Designing a small binder for an LprI family protein

A tryptophan sits among the helices that form this binding site, surrounded by a mixture of charged, polar and oily side chains. The target is a lysozyme inhibitor LprI family protein from Roseburia, possibly a single domain of it.

Target sequence: MADPQTKEKILTEQRNWIDMKEEVTLLDIGSYEENGSMYPLLQNSYLEEITKNRAYVIANELAKIKGESFVMPEKSAKYGLFVDNQGTGSVYSSLITRQGLEGEDEALISIYREGETKGTFVDNGNGELAFTSDDGSVKGTIKINGWDGASFKVTETSGEAVFSAGEEVNFPFAF

Starting minibinder, 79 residues: QNEEIYEKFFEYMILEAEVDLLIAIMLGLTSEELRSIFKEMMGKDFRLFRYLDDDDAYNLEERLLEVYEEFIEEYEEDN

Computed backbone of the complex, before any changes:
Amino acid sequence: MADPQTKEKILTEQRNWIDMKEEVTLLDIGSYEENGSMYPLLQNSYLEEITKNRAYVIANELAKIKGESFVMPEKSAKYGLFVDNQGTGSVYSSLITRQGLEGEDEALISIYREGETKGTFVDNGNGELAFTSDDGSVKGTIKINGWDGASFKVTETSGEAVFSAGEEVNFPFAF
Amino acid sequence: QNEEIYEKFFEYMILEAEVDLLIAIMLGLTSEELRSIFKEMMGKDFRLFRYLDDDDAYNLEERLLEVYEEFIEEYEEDN
Repeated sequence: MADPQTKEKILTEQRNWIDMKEEVTLLDIGSYEENGSMYPLLQNSYLEEITKNRAYVIANELAKIKGESFVMPEKSAKYGLFVDNQGTGSVYSSLITRQGLEGEDEALISIYREGETKGTFVDNGNGELAFTSDDGSVKGTIKINGWDGASFKVTETSGEAVFSAGEEVNFPFAF
Repeated sequence: QNEEIYEKFFEYMILEAEVDLLIAIMLGLTSEELRSIFKEMMGKDFRLFRYLDDDDAYNLEERLLEVYEEFIEEYEEDN
């Protein structure tokens, strides 16, 4: 039996998730214009995947309320979409780690009021992903914490980098 | 063809409705509140799938409403 504050938090988070899912779909798989006739299948498959993940989160919360055990499935330590929504239904900052069109490990990083960068990463095998932007101007460390979100820390910059060295951003909402 | 795409969308909608049913159980919502959530969810999701043929959209909506009523009936029985 959850108290009223816990119930309101869960309901608010679910509504935020519902409001964000269209934007995160566009961020990760792009638009109809970019994908053509493949888009409906890509969109539906993506929506199903993130909805399944959301179902695990909700089932886990229900188990906690009932005093029961629930074993969360293992979430990728390498790929995912993570958002800083600042408690709203809007995407403020995002981190996407995925396999690119040619099989490369790529990341897309957007930080609220600063801009965005795209690059590649290497899995160091210790829970850290070493990121380098395509133009080489930003280097950093990505940490994926599974269901608990992700973070990005800028370790080096050069030239007219969009981010500042030493900057760290958290993306607590995992899709 | 389009049949696989539409069936995948239907499966996604049912999965999301099952999530909302779990939330309703957790929060002790009334069946009227749950119906409102199903309608809101359906409206948002059909907007996401904006390339539906009108006849296919109507058929999918009809099928979904039947499933939603089954979920509501079960919810009311279990409260």

Every structure here is a computed model of target and binder, and every outcome is a prediction, not a measurement. Each mutant is made from the working design, the best binder so far, and mutations are always in the binder.

We begin with phenylalanine in place of Tyr6, a first-helix residue with no stable target contact. How does this mutant stack up against the starting design?

Prediction: roughly level. Phenylalanine makes no lasting contact either, so the hydroxyl seems unimportant to the interface. Tyr6 stays.

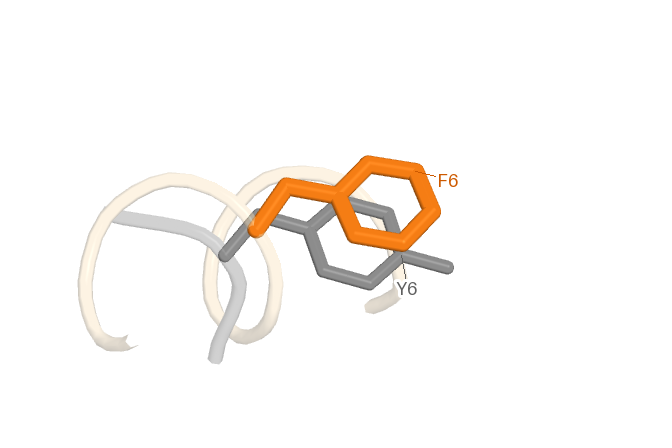
Phenylalanine (orange) in place of Tyr6 (gray), with no target residue, blue in other close-ups, near enough to draw. The close-ups each come from a single predicted structure, whose polar contacts are dashed; some don't hold up in repeat predictions, and the text doesn't count them.

Leu15, on the first helix, rests against the target's Thr51 and Lys52. Does tyrosine in place of Leu15 improve affinity?

Prediction: no, far poorer affinity. The mutant has no reliable bound arrangement. Perhaps the large ring cannot fit where leucine does. Leu15 stays.

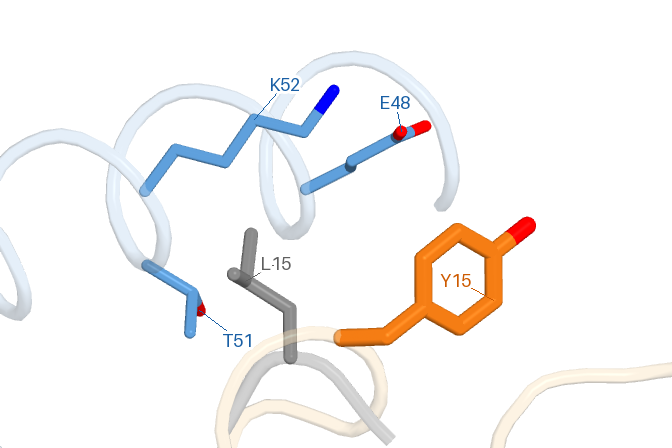
Tyrosine in place of Leu15, with target Glu48, Thr51 and Lys52.

Now put alanine in place of Leu15, beside the same target pair. How does this mutant bind compared with the working design?

Prediction: much more weakly. Again the binder cannot be placed with confidence. A methyl group probably leaves too much of leucine's space empty, and the mutation is dropped.

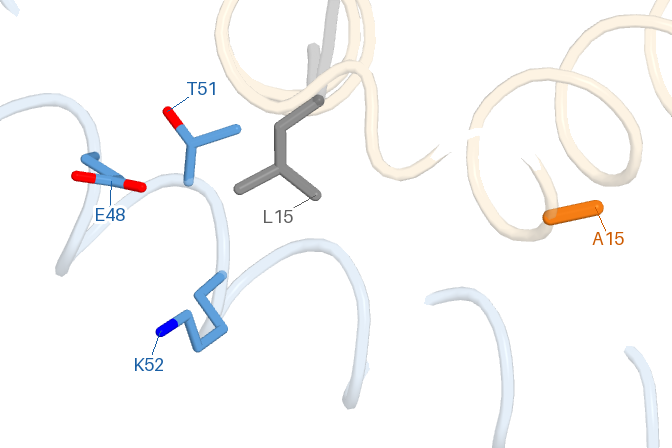
Alanine in place of Leu15, laid onto the earlier design's pose, with target Glu48, Thr51 and Lys52.

Ile5, early in the first helix, touches the target's Pro40 and Leu41 and makes a backbone hydrogen bond to its Asn44. How does phenylalanine in place of Ile5 stack up?

Prediction: roughly level. The ring lies against target Pro40 and Asn44, and the backbone bond survives. Elsewhere, binder Glu40 gains a salt bridge to target Arg15, and binder Tyr51 a hydrogen bond to target Gln43. Either hydrophobic side chain appears to serve, and Ile5 stays.

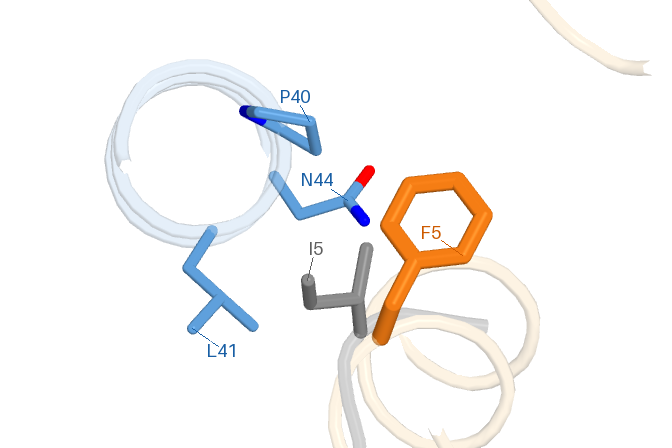
Phenylalanine in place of Ile5, with target Pro40, Leu41 and Asn44.

Tyr51, in a binder loop, leans on the target's Tyr32 and Tyr39. Does tryptophan in place of Tyr51 improve affinity?

Prediction: yes, better affinity. Tryptophan keeps both tyrosine contacts, reaches target Pro40 and hydrogen-bonds to target Gln43. Binder Glu40 pairs with target Arg15, while binder Tyr12 loses contact with target Glu48 and Thr51. The Gln43 and Arg15 links also appear in the previous mutant without benefit, so the broader ring's packing is the likelier cause. Trp51 joins the working design.

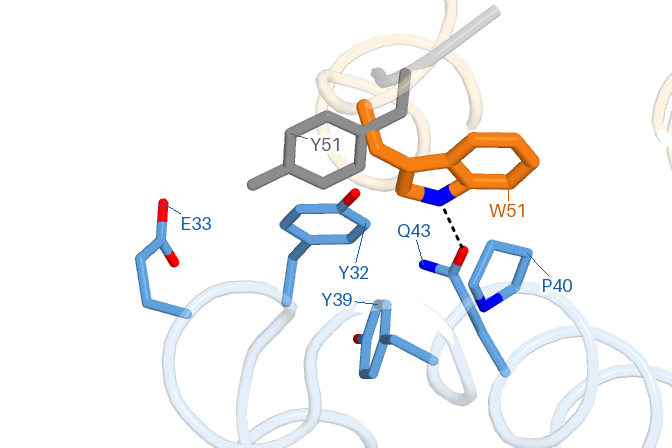
Tryptophan in place of Tyr51, with target Tyr32, Tyr39, Pro40 and Gln43.

Tyr12, on the first helix, now hydrogen-bonds to the target's Lys21 and touches its Leu47. With isoleucine in place of Tyr12, how does the mutant bind?

Prediction: much more tightly. Isoleucine gives up the hydrogen bond and nestles against target Asn44, Leu47 and Glu48. Farther along, binder Glu16, Val19 and Ile23 gain contacts with target Trp17, Ile58 and Ile10, respectively. A compact side chain may let the whole helix settle closer, which could outweigh a polar bond. Ile12 is carried forward.

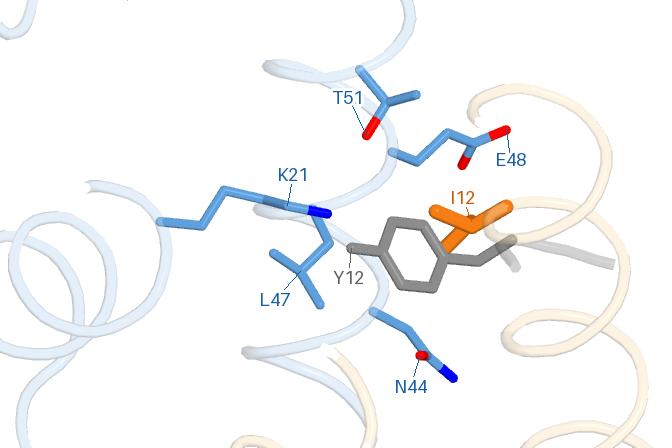
Isoleucine in place of Tyr12, with target Lys21, Asn44, Leu47 and Glu48.

Leu22, also on the first helix, only grazes the target's Ile58 and Leu62. How does glutamate in place of Leu22 stack up?

Prediction: roughly level. Glutamate just brushes target Leu62, and binder Phe49 loses contact with target Leu47. This position probably lies at the rim, where a charge can remain in water. Leu22 stays.

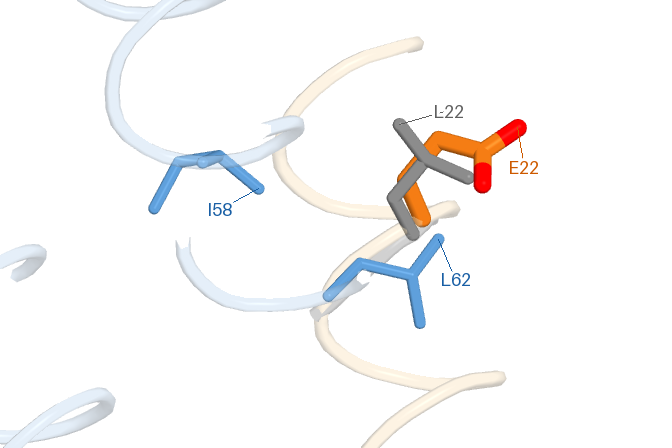
Glutamate in place of Leu22, with target Ile58 and Leu62.

The binder's loop residue Arg50 forms a salt bridge with the target's Glu22. Does lysine in place of Arg50 improve affinity?

Prediction: no, about equal affinity. Lysine finds no consistent partner, while binder Leu48 picks up target Lys21. The lost bridge seems to be worth little, as is common when water competes for both charges. Arg50 stays.

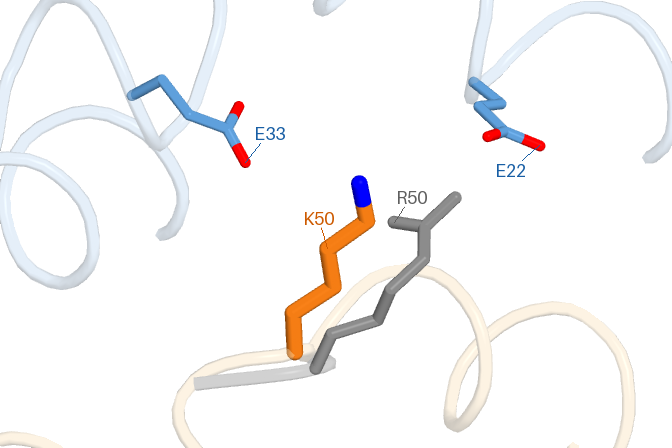
Lysine in place of Arg50, with target Glu22 and Glu33.

Consider asparagine in place of Leu15, the residue against the target's Thr51 and Lys52. How does this mutant bind compared with the working design?

Prediction: much more weakly. No dependable complex emerges. Asparagine is close to leucine in size but polar, so together with tyrosine and alanine it suggests that this spot needs both a particular bulk and an oily surface. Leu15 stays.

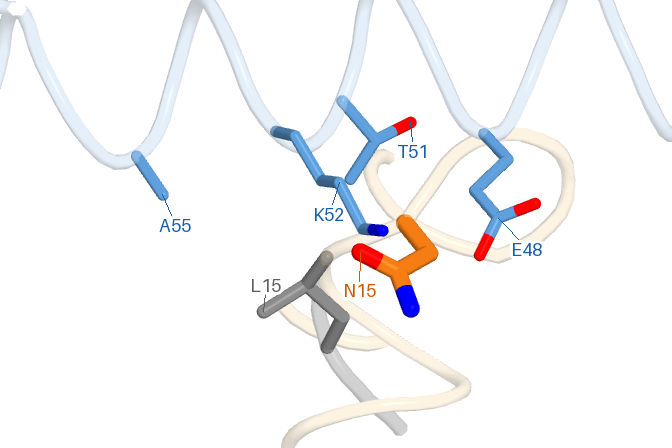
Asparagine in place of Leu15, laid onto the earlier design's pose, with target Glu48, Thr51, Lys52 and Ala55.

Ile23, on the first helix, sits against the target's Ile10, Gln14 and Ile58. How does valine in place of Ile23 stack up?

Prediction: behind the working design. Valine touches the same residues, so the contacts alone do not explain the drop. Being a carbon smaller, it may fill the space less fully. Ile23 stays.

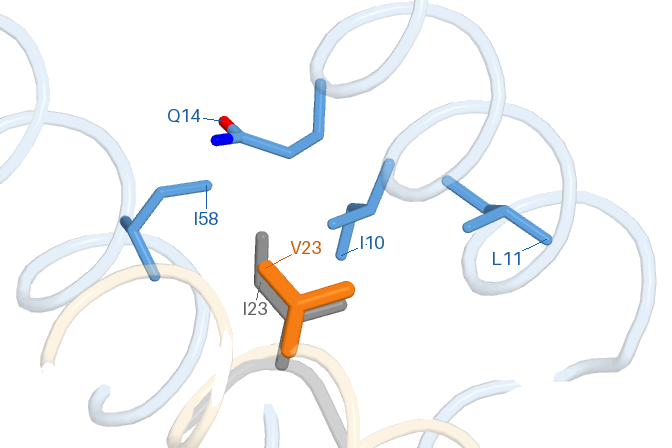
Valine in place of Ile23, with target Ile10, Leu11, Gln14 and Ile58.

The next mutant has leucine in place of Ile23, at that same patch, and aspartate in place of Glu40. On the second helix, Glu40 pairs with the target's Arg15 but lies near its like-charged Asp19. Do these mutations improve affinity?

Prediction: no, about equal affinity. Leu23 retains only target Gln14, and Asp40 loses the bridge and skims target Ile18. Binder Leu48 gains target Thr25, while binder Glu16 loses target Trp17. The thinner contacts do not account for the tie, though leucine does preserve isoleucine's volume. Neither mutation is kept.

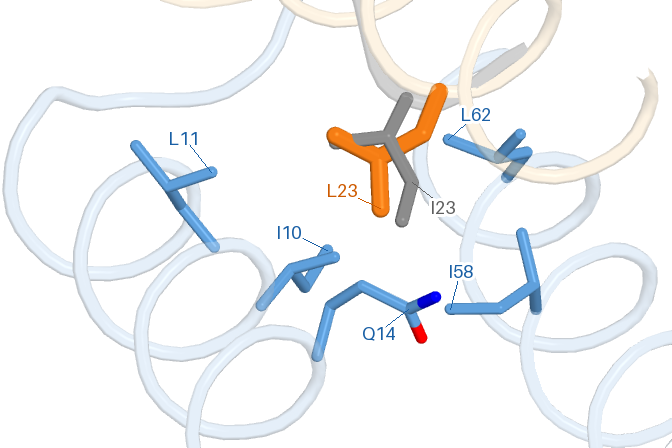
Leucine in place of Ile23, with target Ile10, Leu11, Gln14, Ile58 and Leu62.

Now combine alanine in place of Leu22, which grazes target Ile58 and Leu62, with glutamine in place of Glu40, beside target Arg15 and Asp19. How does this mutant bind?

Prediction: more tightly. Ala22 scarcely reaches target Leu62. Gln40 hydrogen-bonds to the target's Asp19 and to both the backbone and side chain of its Arg15, and lies against Arg15 and Ile18. Binder Ser36 also bonds to that arginine, while binder Leu27 loses target Leu11. A neutral amide plausibly suits neighbors of opposite charge, but neither mutation is tested alone, so the credit cannot be divided. Both are carried forward.

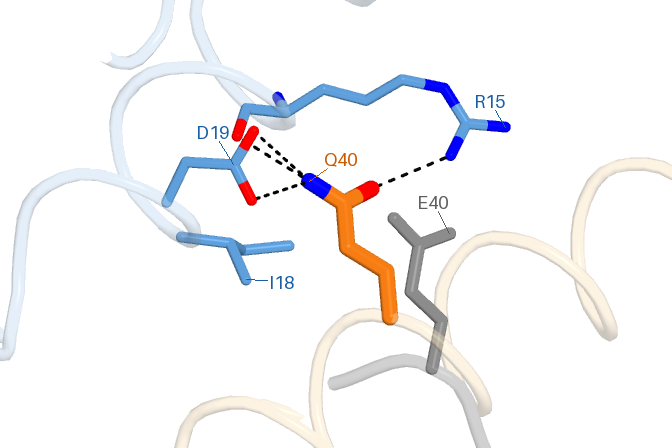
Glutamine in place of Glu40, with target Arg15, Ile18 and Asp19.

Glu16, on the first helix, touches the target's Trp17 and forms a salt bridge with its Lys21, while Gln40 holds the network just described. How does a mutant with aspartate in place of Glu16 and aspartate in place of Gln40 stack up?

Prediction: roughly level. Asp16 keeps both partners, whereas Asp40 loses the hydrogen bonds and only brushes target Arg15 and Ile18. Either that network matters less than it appears to, or the mutations offset each other. Neither is kept.

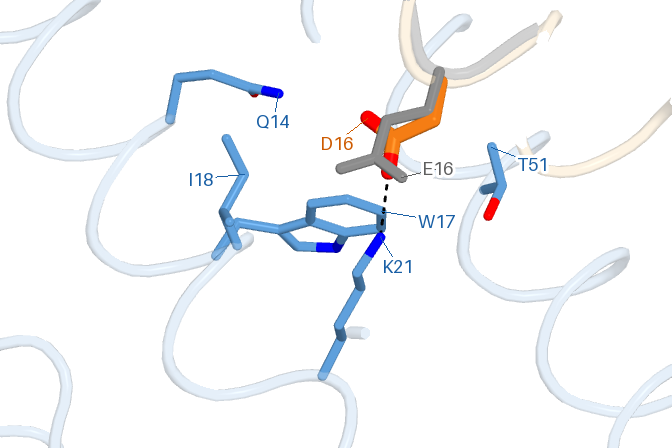
Aspartate in place of Glu16, with target Gln14, Trp17, Ile18, Lys21 and Thr51.

Phe9, on the first helix, now rests on the target's Leu47. Does leucine in place of Phe9 improve affinity?

Prediction: yes, better affinity. Leucine makes only glancing contact with target Asn44 and Leu47, which does not explain the gain. Elsewhere, binder Met26 trades target Lys66 for Ile65, and binder Leu48 gains target Thr25, so removing the ring may let the binder seat itself differently. Leu9 joins the working design.

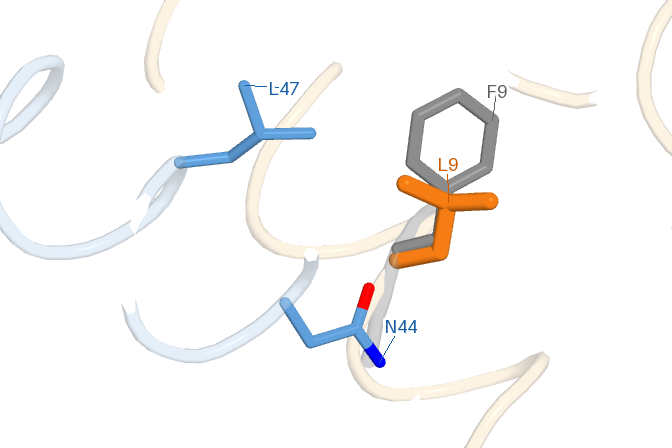
Leucine in place of Phe9, with target Asn44 and Leu47.

On the first helix, Ile5 still meets the target's Pro40, Leu41 and Asn44, while Met13 hardly reaches its Lys21. With glutamine in place of Ile5 and glutamate in place of Met13, how does the mutant bind?

Prediction: much more weakly. The model gives no trustworthy arrangement from which to read contacts. Both mutations replace oily side chains with polar ones, and either could disturb the interface or the binder's own fold. Both are dropped.

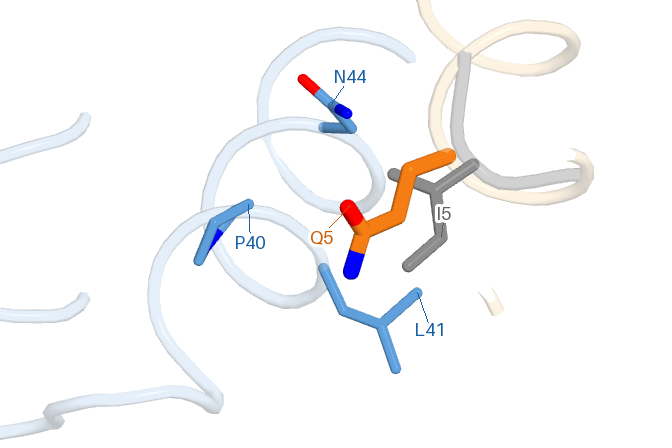
Glutamine in place of Ile5, with target Pro40, Leu41 and Asn44.

The best design overall carries Leu9, Ile12, Ala22, Gln40 and Trp51. It is predicted to bind far better than the start, with a confidently modeled interface.

Final sequence: QNEEIYEKLFEIMILEAEVDLAIAIMLGLTSEELRSIFKQMMGKDFRLFRWLDDDDAYNLEERLLEVYEEFIEEYEEDN

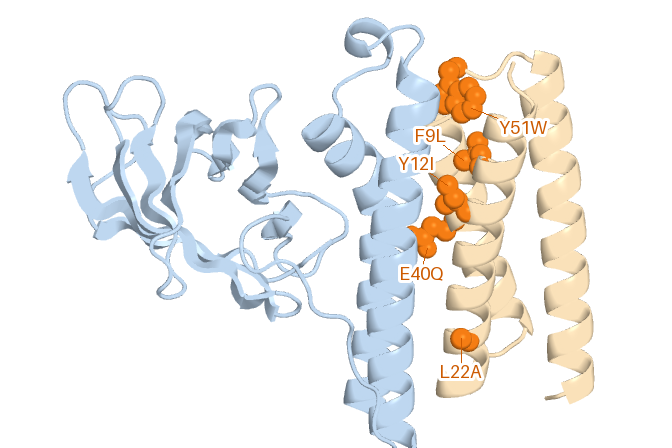
The final complex, with the target pale blue, the binder pale orange and side chains that differ from the start as orange spheres.

Against this target, the predictions favor a binder helix lined with aliphatic side chains. Leu15, against target Thr51 and Lys52, tolerates none of the larger, smaller or polar replacements tried. Isoleucine at binder position 12 and leucine at 9 are preferred to the original aromatics. Position 23 favors isoleucine over valine, and position 5 accepts isoleucine or phenylalanine. A large ring is favored at loop position 51, where tryptophan meets the target's Tyr32, Tyr39 and Pro40.

Around this core, the modeled binder matches charges: Lys8 with target Glu48, Glu16 and Asp45 with target Lys21, Lys44 with target Asp19, and Arg47 with target Glu22, although none of these pairs is tested alone. Glutamine at binder position 40 is favored together with alanine at 22, while positions 6 and 50 accept conservative swaps. The predictions argue against replacing Leu15, shrinking Ile23, or making binder positions 5 and 13 polar together.